Biochemist: The target is a bacterial glutamate uptake regulatory protein: MRKNGVILRQVALVDPKAVGLGETFFVAVRTSKHDDDWLTAFTEAVIAIPEILEVHRLTGDIDYLLKVQVGATAKFDRIYKNLISRISLYNVTSSLSMETIKSTTALKV

The starting binder is this nanobody: QVQLVESGGGLVQPGGRLRLSCAASGFTSNNYEMQWYRQSPGTERELVAAIFLANDFTDYGDSVKGRFTISRDNAKTTVYLEMNSLKPEDTATYYCSAERRLKEYWGRGTQVTVSS

Computed backbone of the complex, before any changes:
Amino acid sequence: MRKNGVILRQVALVDPKAVGLGETFFVAVRTSKHDDDWLTAFTEAVIAIPEILEVHRLTGDIDYLLKVQVGATAKFDRIYKNLISRISLYNVTSSLSMETIKSTTALKV
Amino acid sequence: QVQLVESGGGLVQPGGRLRLSCAASGFTSNNYEMQWYRQSPGTERELVAAIFLANDFTDYGDSVKGRFTISRDNAKTTVYLEMNSLKPEDTATYYCSAERRLKEYWGRGTQVTVSS
């Protein structure tokens, strides 16, 4: 049985290529604006876009890292335009993942 | 199950107007991107217009900007393509599509013919 709080949820792992979502983009955002209004708008914008699978607030030079999963580069462009239509972003670097060398959610227990 | 039914295609003279409709059913949320594509024989399918239903963000192909407008009716989940200043090069089969998560859905298409 799942222990309380140890197992968060159960999901199926899907090969992105098998379902036509073979392009992974990492979007690094640096911002000098950290006020509550900006953060609220940013959070709402990323939650509304299902192709944005992960959003991490980081320490260091990059403030936020987004993982975006799409089937084509043209779709990524529309996702980006959608995002910036709702929130101002500065110092944005978008990188296509050319190869996934390792990816696992399994924990050694 | 998501189903899409296009209507409103037809024959029109250059400079004319048409309005295409895409009746959508089976949506379980407002997180769909709805799109209009077109294809002429011997060409690749071309994006015409897109709308994200969650926030109404729209985008257009370069060849139709300023002439075509995508819109929707929230109550009926119907998406429209208003086509103005039609040109012979707009002649194509127009397809409605919807996309969410890992799935995409397509209508059967409607023919638009622009000729004198």

Structural biologist: Every structure and binding outcome we discuss is computed, not measured.

Biochemist: Numbering sequentially along each chain, the first binder mutant combines F57->G in CDR2 with R101->L in CDR3. What do the original residues touch?

Structural biologist: The starting design has no reliable placement on the target, so I cannot say. The mutant ranks lower. Its placement is equally uncertain, and neither mutation can be singled out.

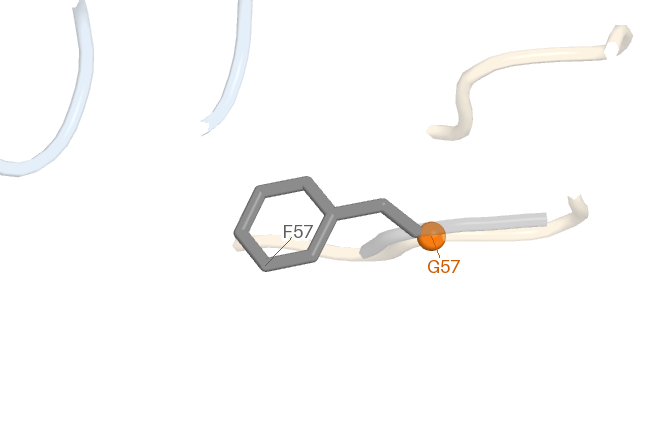
F57->G, with the old binder laid onto the new pose, the old side chain gray and the new orange; target residues, blue in close-ups, are too distant to draw. Only one of the repeated predictions is pictured each time, with dashes for its possible hydrogen bonds; the text follows the consensus of the predictions, so the two can differ.

Biochemist: What about N55->Y in CDR2?

Structural biologist: The partners of binder N55 are unknown here, and the mutation is predicted to be harmful. The tyrosine version has no dependable contacts to explain why.

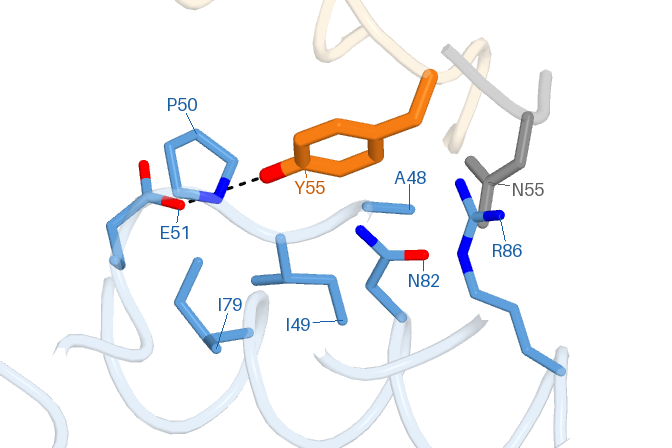
N55->Y, with target residues including P50, N82 and R86.

Biochemist: And N55->M together with F57->H?

Structural biologist: Neither original residue has assignable contacts. This pair is inferior to the start by the score, and the binding geometry remains unresolved.

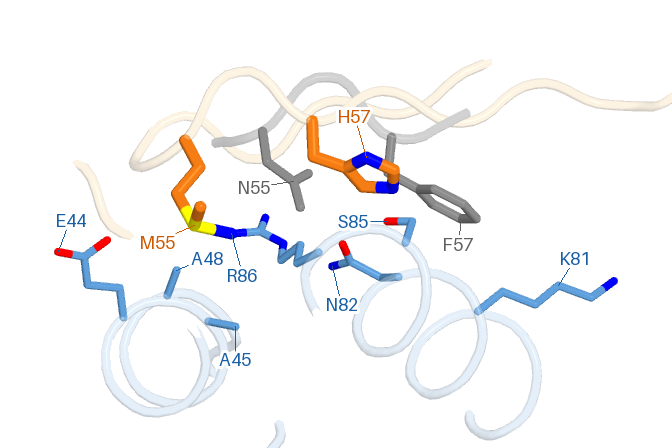
N55->M and F57->H, with target residues including K81, N82, S85 and R86.

Biochemist: How do F52->Q and D59->E, also in CDR2, fare?

Structural biologist: Again, I cannot place the old side chains. The mutant ranks lower, with no trustworthy structure to separate losing the ring from lengthening the acid.

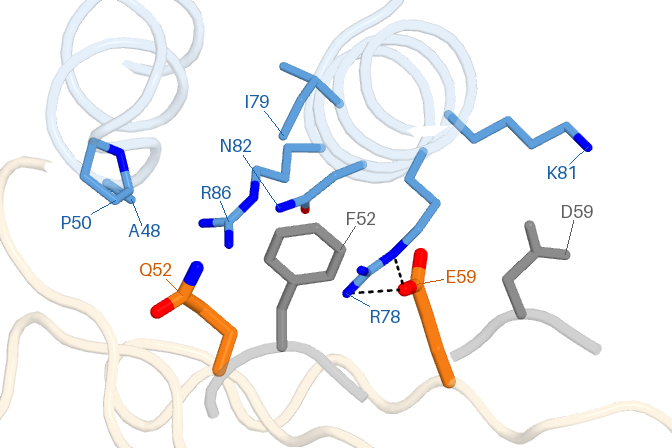
F52->Q and D59->E, with target residues including R78, I79, K81 and N82.

Biochemist: Suppose the only mutation is F52->G.

Structural biologist: Whatever binder F52 touches, removing its side chain is predicted to be harmful. The ring may be useful, though no reliable contacts show how. The start remains the incumbent, our best design so far.

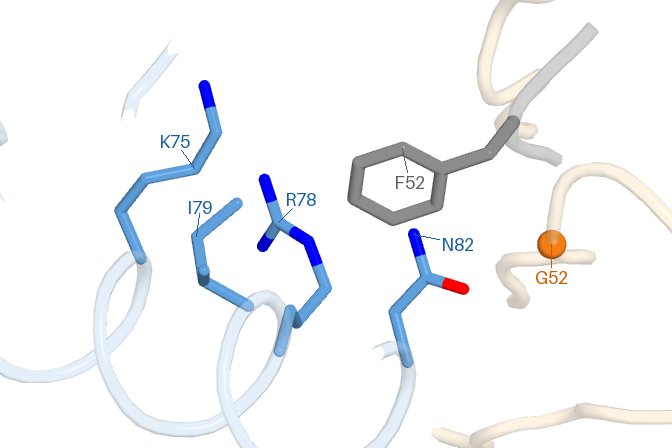
F52->G, with target K75, R78, I79 and N82.

Biochemist: What does L102->V do in CDR3?

Structural biologist: The leucine has no established partners. This mutant ranks higher and becomes the incumbent. The nanobody now takes a credible position, with its V102 against target V19 and L21. A shorter hydrophobic side chain may fit that nonpolar patch more easily.

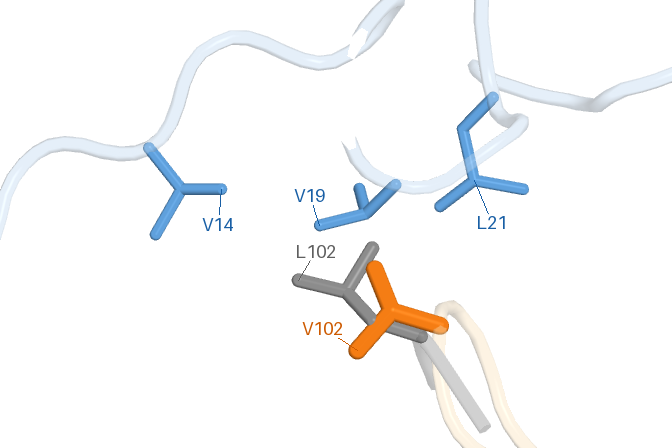
L102->V, with target V14, V19 and L21.

Biochemist: Keeping that valine, what happens with F57->I?

Structural biologist: In the incumbent, binder F57 lies against target K81, N82 and S85, on a helix. The modelled interface deteriorates sharply. The placement becomes uncertain again, suggesting that a branched aliphatic group cannot replace the flat ring.

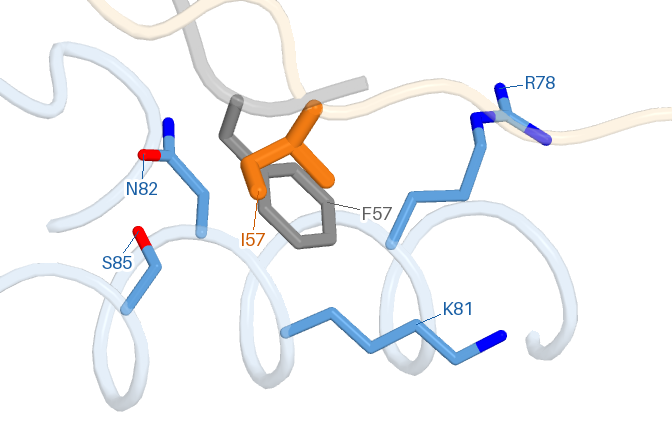
F57->I, with target R78, K81, N82 and S85.

Biochemist: And a small polar residue there, F57->S?

Structural biologist: This replaces the same ring on target K81, N82 and S85, and it ranks far lower. No convincing arrangement remains. Serine probably covers too little of the helix surface.

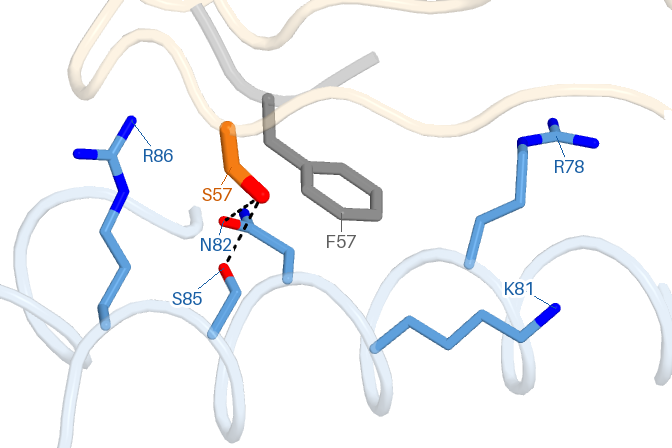
F57->S, with target R78, K81, N82, S85 and R86.

Biochemist: What about F57->Y combined with F52->L?

Structural biologist: Binder F52 rests on target R78 and N82, along the helix that binder F57 touches. The mutant is far inferior by the score and cannot be placed reliably. Either the added hydroxyl or the lost ring could be responsible.

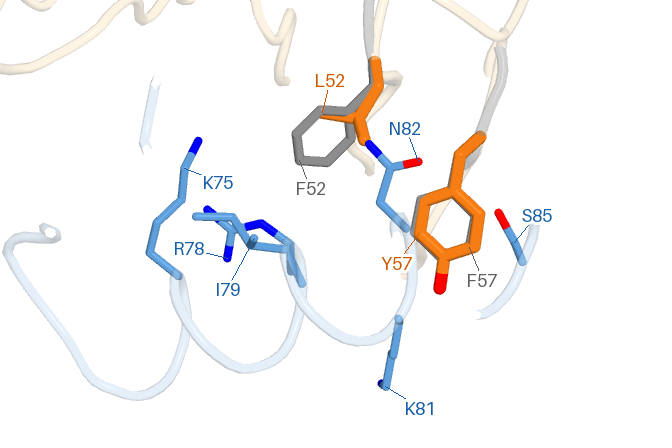
F52->L and F57->Y, laid onto the earlier design's pose, with target residues including R78, K81, N82 and S85.

Biochemist: How does R101->L do by itself on this incumbent?

Structural biologist: Binder R101 touches only target P50. The modelled interface improves greatly, and the mutation is carried forward. Leucine nestles against target L21, P50 and E51, with a backbone hydrogen bond to E51. These loops seem to suit a nonpolar side chain better than a long charged one. Its earlier pairing with F57->G, in the starting design, may have masked the benefit.

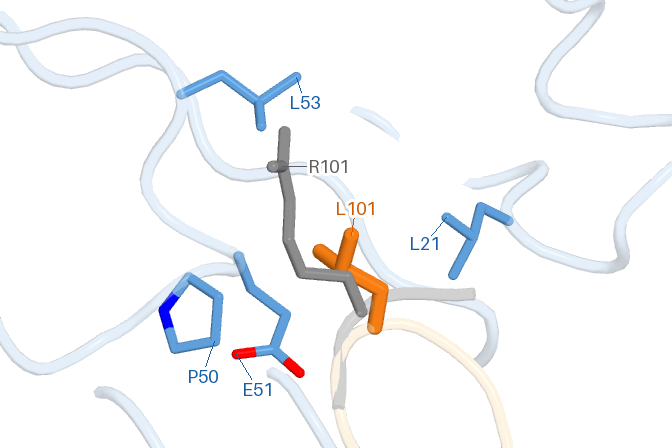
R101->L, with target L21, P50, E51 and L53.

Biochemist: Staying in CDR3, what about E99->D with V102->A?

Structural biologist: Binder E99 leans on target K75 and forms a salt bridge with it, while binder V102 meets target V19 and L21. The pair is predicted to be helpful, giving a new incumbent. Binder D99 keeps the bridge but loses the packing and sits near the like-charged target E51. Binder A102 retains both hydrophobic partners. Shorter side chains may let the loop settle better, but neither mutation earns separate credit.

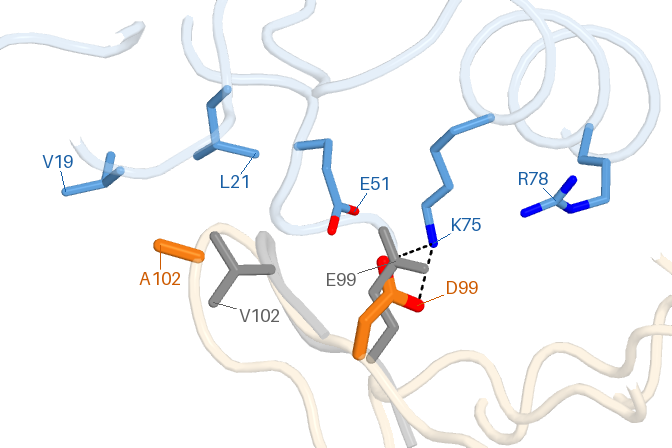
E99->D and V102->A, with target V19, L21, E51, K75 and R78.

Biochemist: What follows from L101->V?

Structural biologist: The leucine spans target L21, P50 and E51, and replacing it ranks lower. Valine keeps target P50 and the backbone hydrogen bond but loses the other packing, probably for lack of reach. Elsewhere, binder E33 loses its packing against target K75, and binder D59 draws away from target D77 and R78.

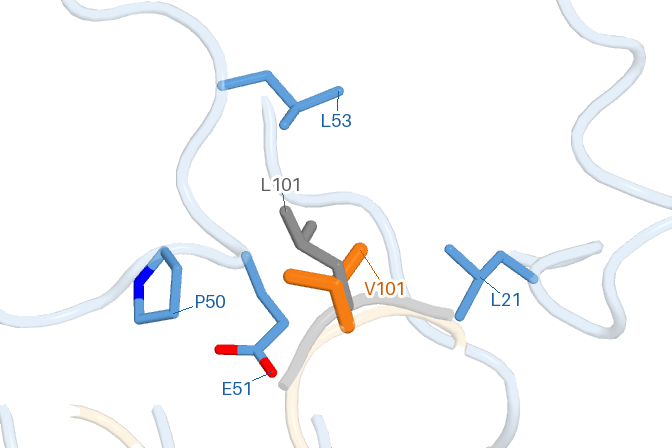
L101->V, with target L21, P50, E51 and L53.

Biochemist: Turning to CDR1, how about N30->D?

Structural biologist: Binder N30 has no persistent target contact. The mutation is predicted to be harmless, ranking about level, so the incumbent stays. Aspartate finds no steady partner either, which may explain the indifference.

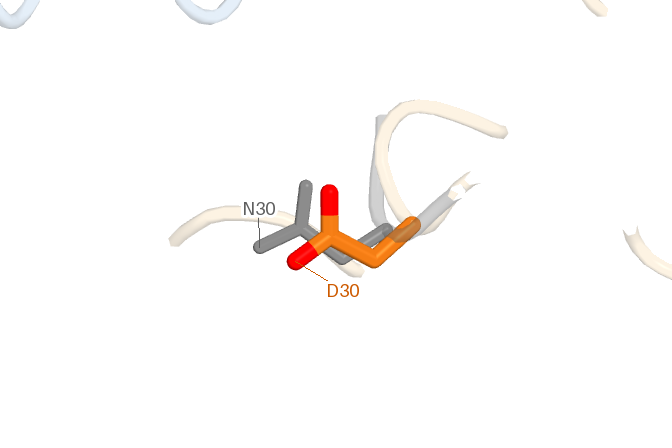
N30->D, with no target residue near enough to draw.

Biochemist: And next door, S29->D?

Structural biologist: Binder S29 also lacks a stable partner. This mutant is inferior by the score. Aspartate makes no lasting contact, although binder N31 gains one with target A48. The contacts do not explain the decline.

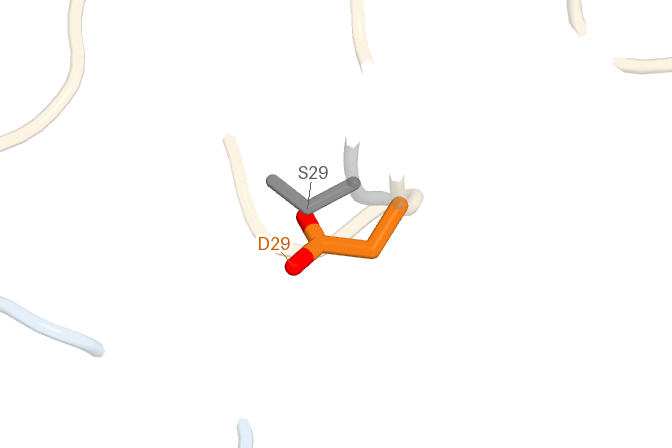
S29->D, with no target residue within drawing distance.

Biochemist: What if N31->R in CDR1 accompanies L53->I in CDR2?

Structural biologist: Binder N31 touches target P50, while binder L53 has no consistent contact. The modelled interface deteriorates. Arginine reaches target I47, A48 and P50, and isoleucine stays unengaged, but binder L101 loses target L21. That loss may outweigh the added contacts, though either mutation could cause it.

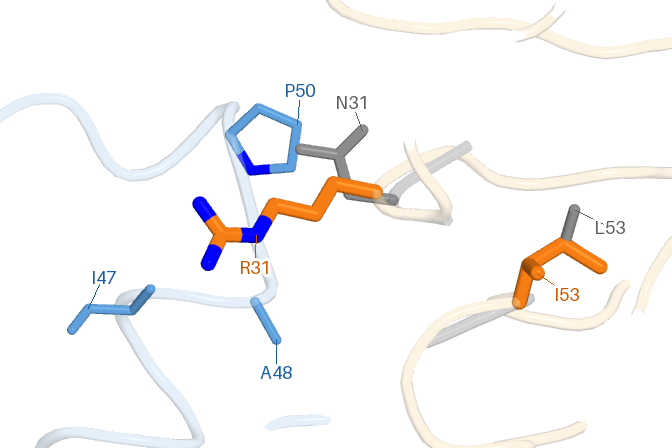
Binder N31->R and L53->I, with target I47, A48 and P50.

Biochemist: How about N31->Q alone?

Structural biologist: Starting again from asparagine against target P50, the ranking is essentially unchanged, and the incumbent stays. Glutamine keeps that contact and hydrogen-bonds to the backbone of target I47. Perhaps the bond only repays the cost of displacing water and ordering a longer side chain.

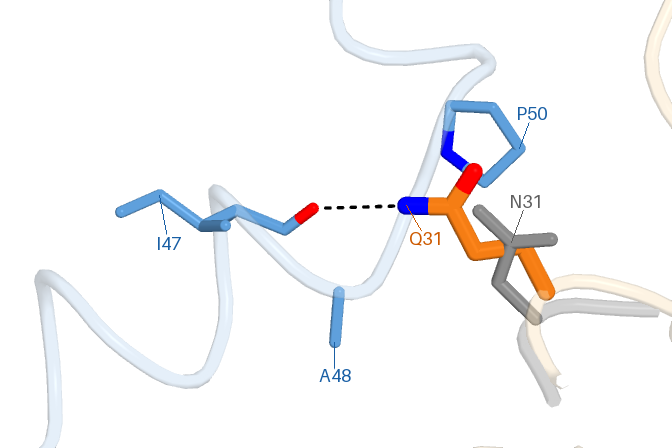
N31->Q, with target I47, A48 and P50.

Biochemist: What do E33->P in CDR1 and L101->I do together?

Structural biologist: Binder E33 lies against target K75 and R78, forming salt bridges with both, and binder L101 covers target L21, P50 and E51. The combination is predicted to be very harmful, leaving no dependable placement. Proline removes the charge and constrains the backbone, while isoleucine branches closer to the backbone than leucine. Either could disrupt the fit.

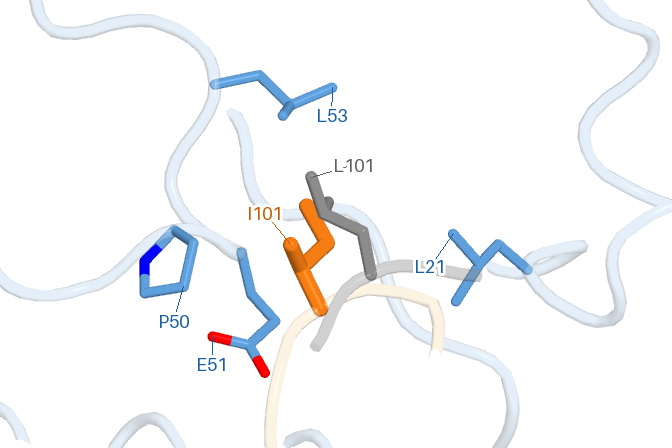
L101->I, with target L21, P50, E51 and L53.

Biochemist: And F52->I with D59->R?

Structural biologist: Binder F52 now contacts target R78, I79 and N82. Binder D59 touches target R78 and forms a salt bridge with target K81, despite the nearby acidic target D77. The mutant ranks far lower, and its position becomes uncertain. Losing the ring, putting a positive charge beside basic residues, or both could account for that.

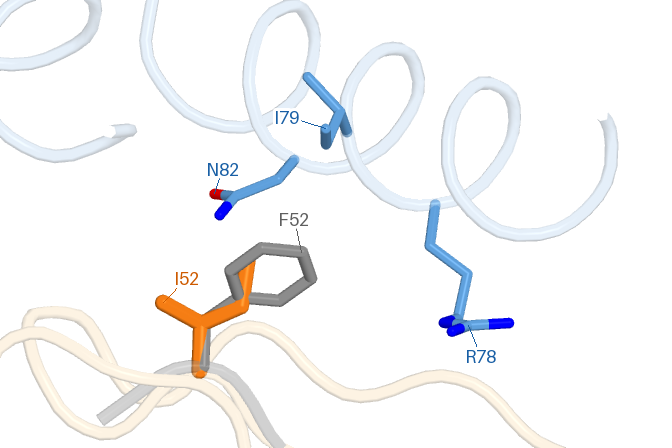
F52->I, laid onto the earlier design's pose, with target R78, I79 and N82.

Biochemist: Which design is best overall?

Structural biologist: The one carrying E99->D, R101->L and L102->A, the last by way of valine. It ranks far above the start, and its interface is predicted with confidence: QVQLVESGGGLVQPGGRLRLSCAASGFTSNNYEMQWYRQSPGTERELVAAIFLANDFTDYGDSVKGRFTISRDNAKTTVYLEMNSLKPEDTATYYCSADRLAKEYWGRGTQVTVSS

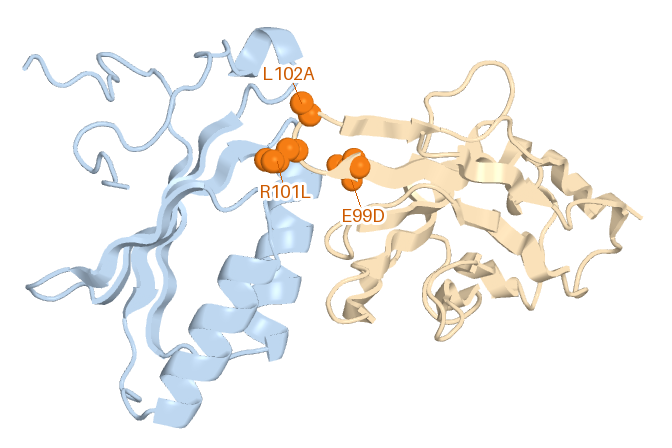
The whole final complex, with the target pale blue, the binder pale orange and side chains that differ from the start as orange spheres.

Biochemist: So what does this target want from a binder?

Structural biologist: The predictions favor nonpolar CDR3 side chains of particular sizes: leucine at binder position 101, reaching across target L21, P50 and E51, and something small at binder 102, against target V19 and L21.

Along the target helix from R78 to S85, they favor keeping binder F52 and F57, with the clearest evidence for F57. Nearby, binder N55 hydrogen-bonds to target N82. They also favor acids facing the target's basic residues: binder E33 pairs with target K75 and R78, binder D59 with target K81, and binder D99 with target K75. No mutant isolates any of those acids, so their individual value is inferred.

By these predictions, avoid stripping the CDR2 rings, putting tyrosine at binder 55, shortening binder L101 or placing aspartate at binder 29. Extra contacts from binder 31 bring no predicted gain in these mutants.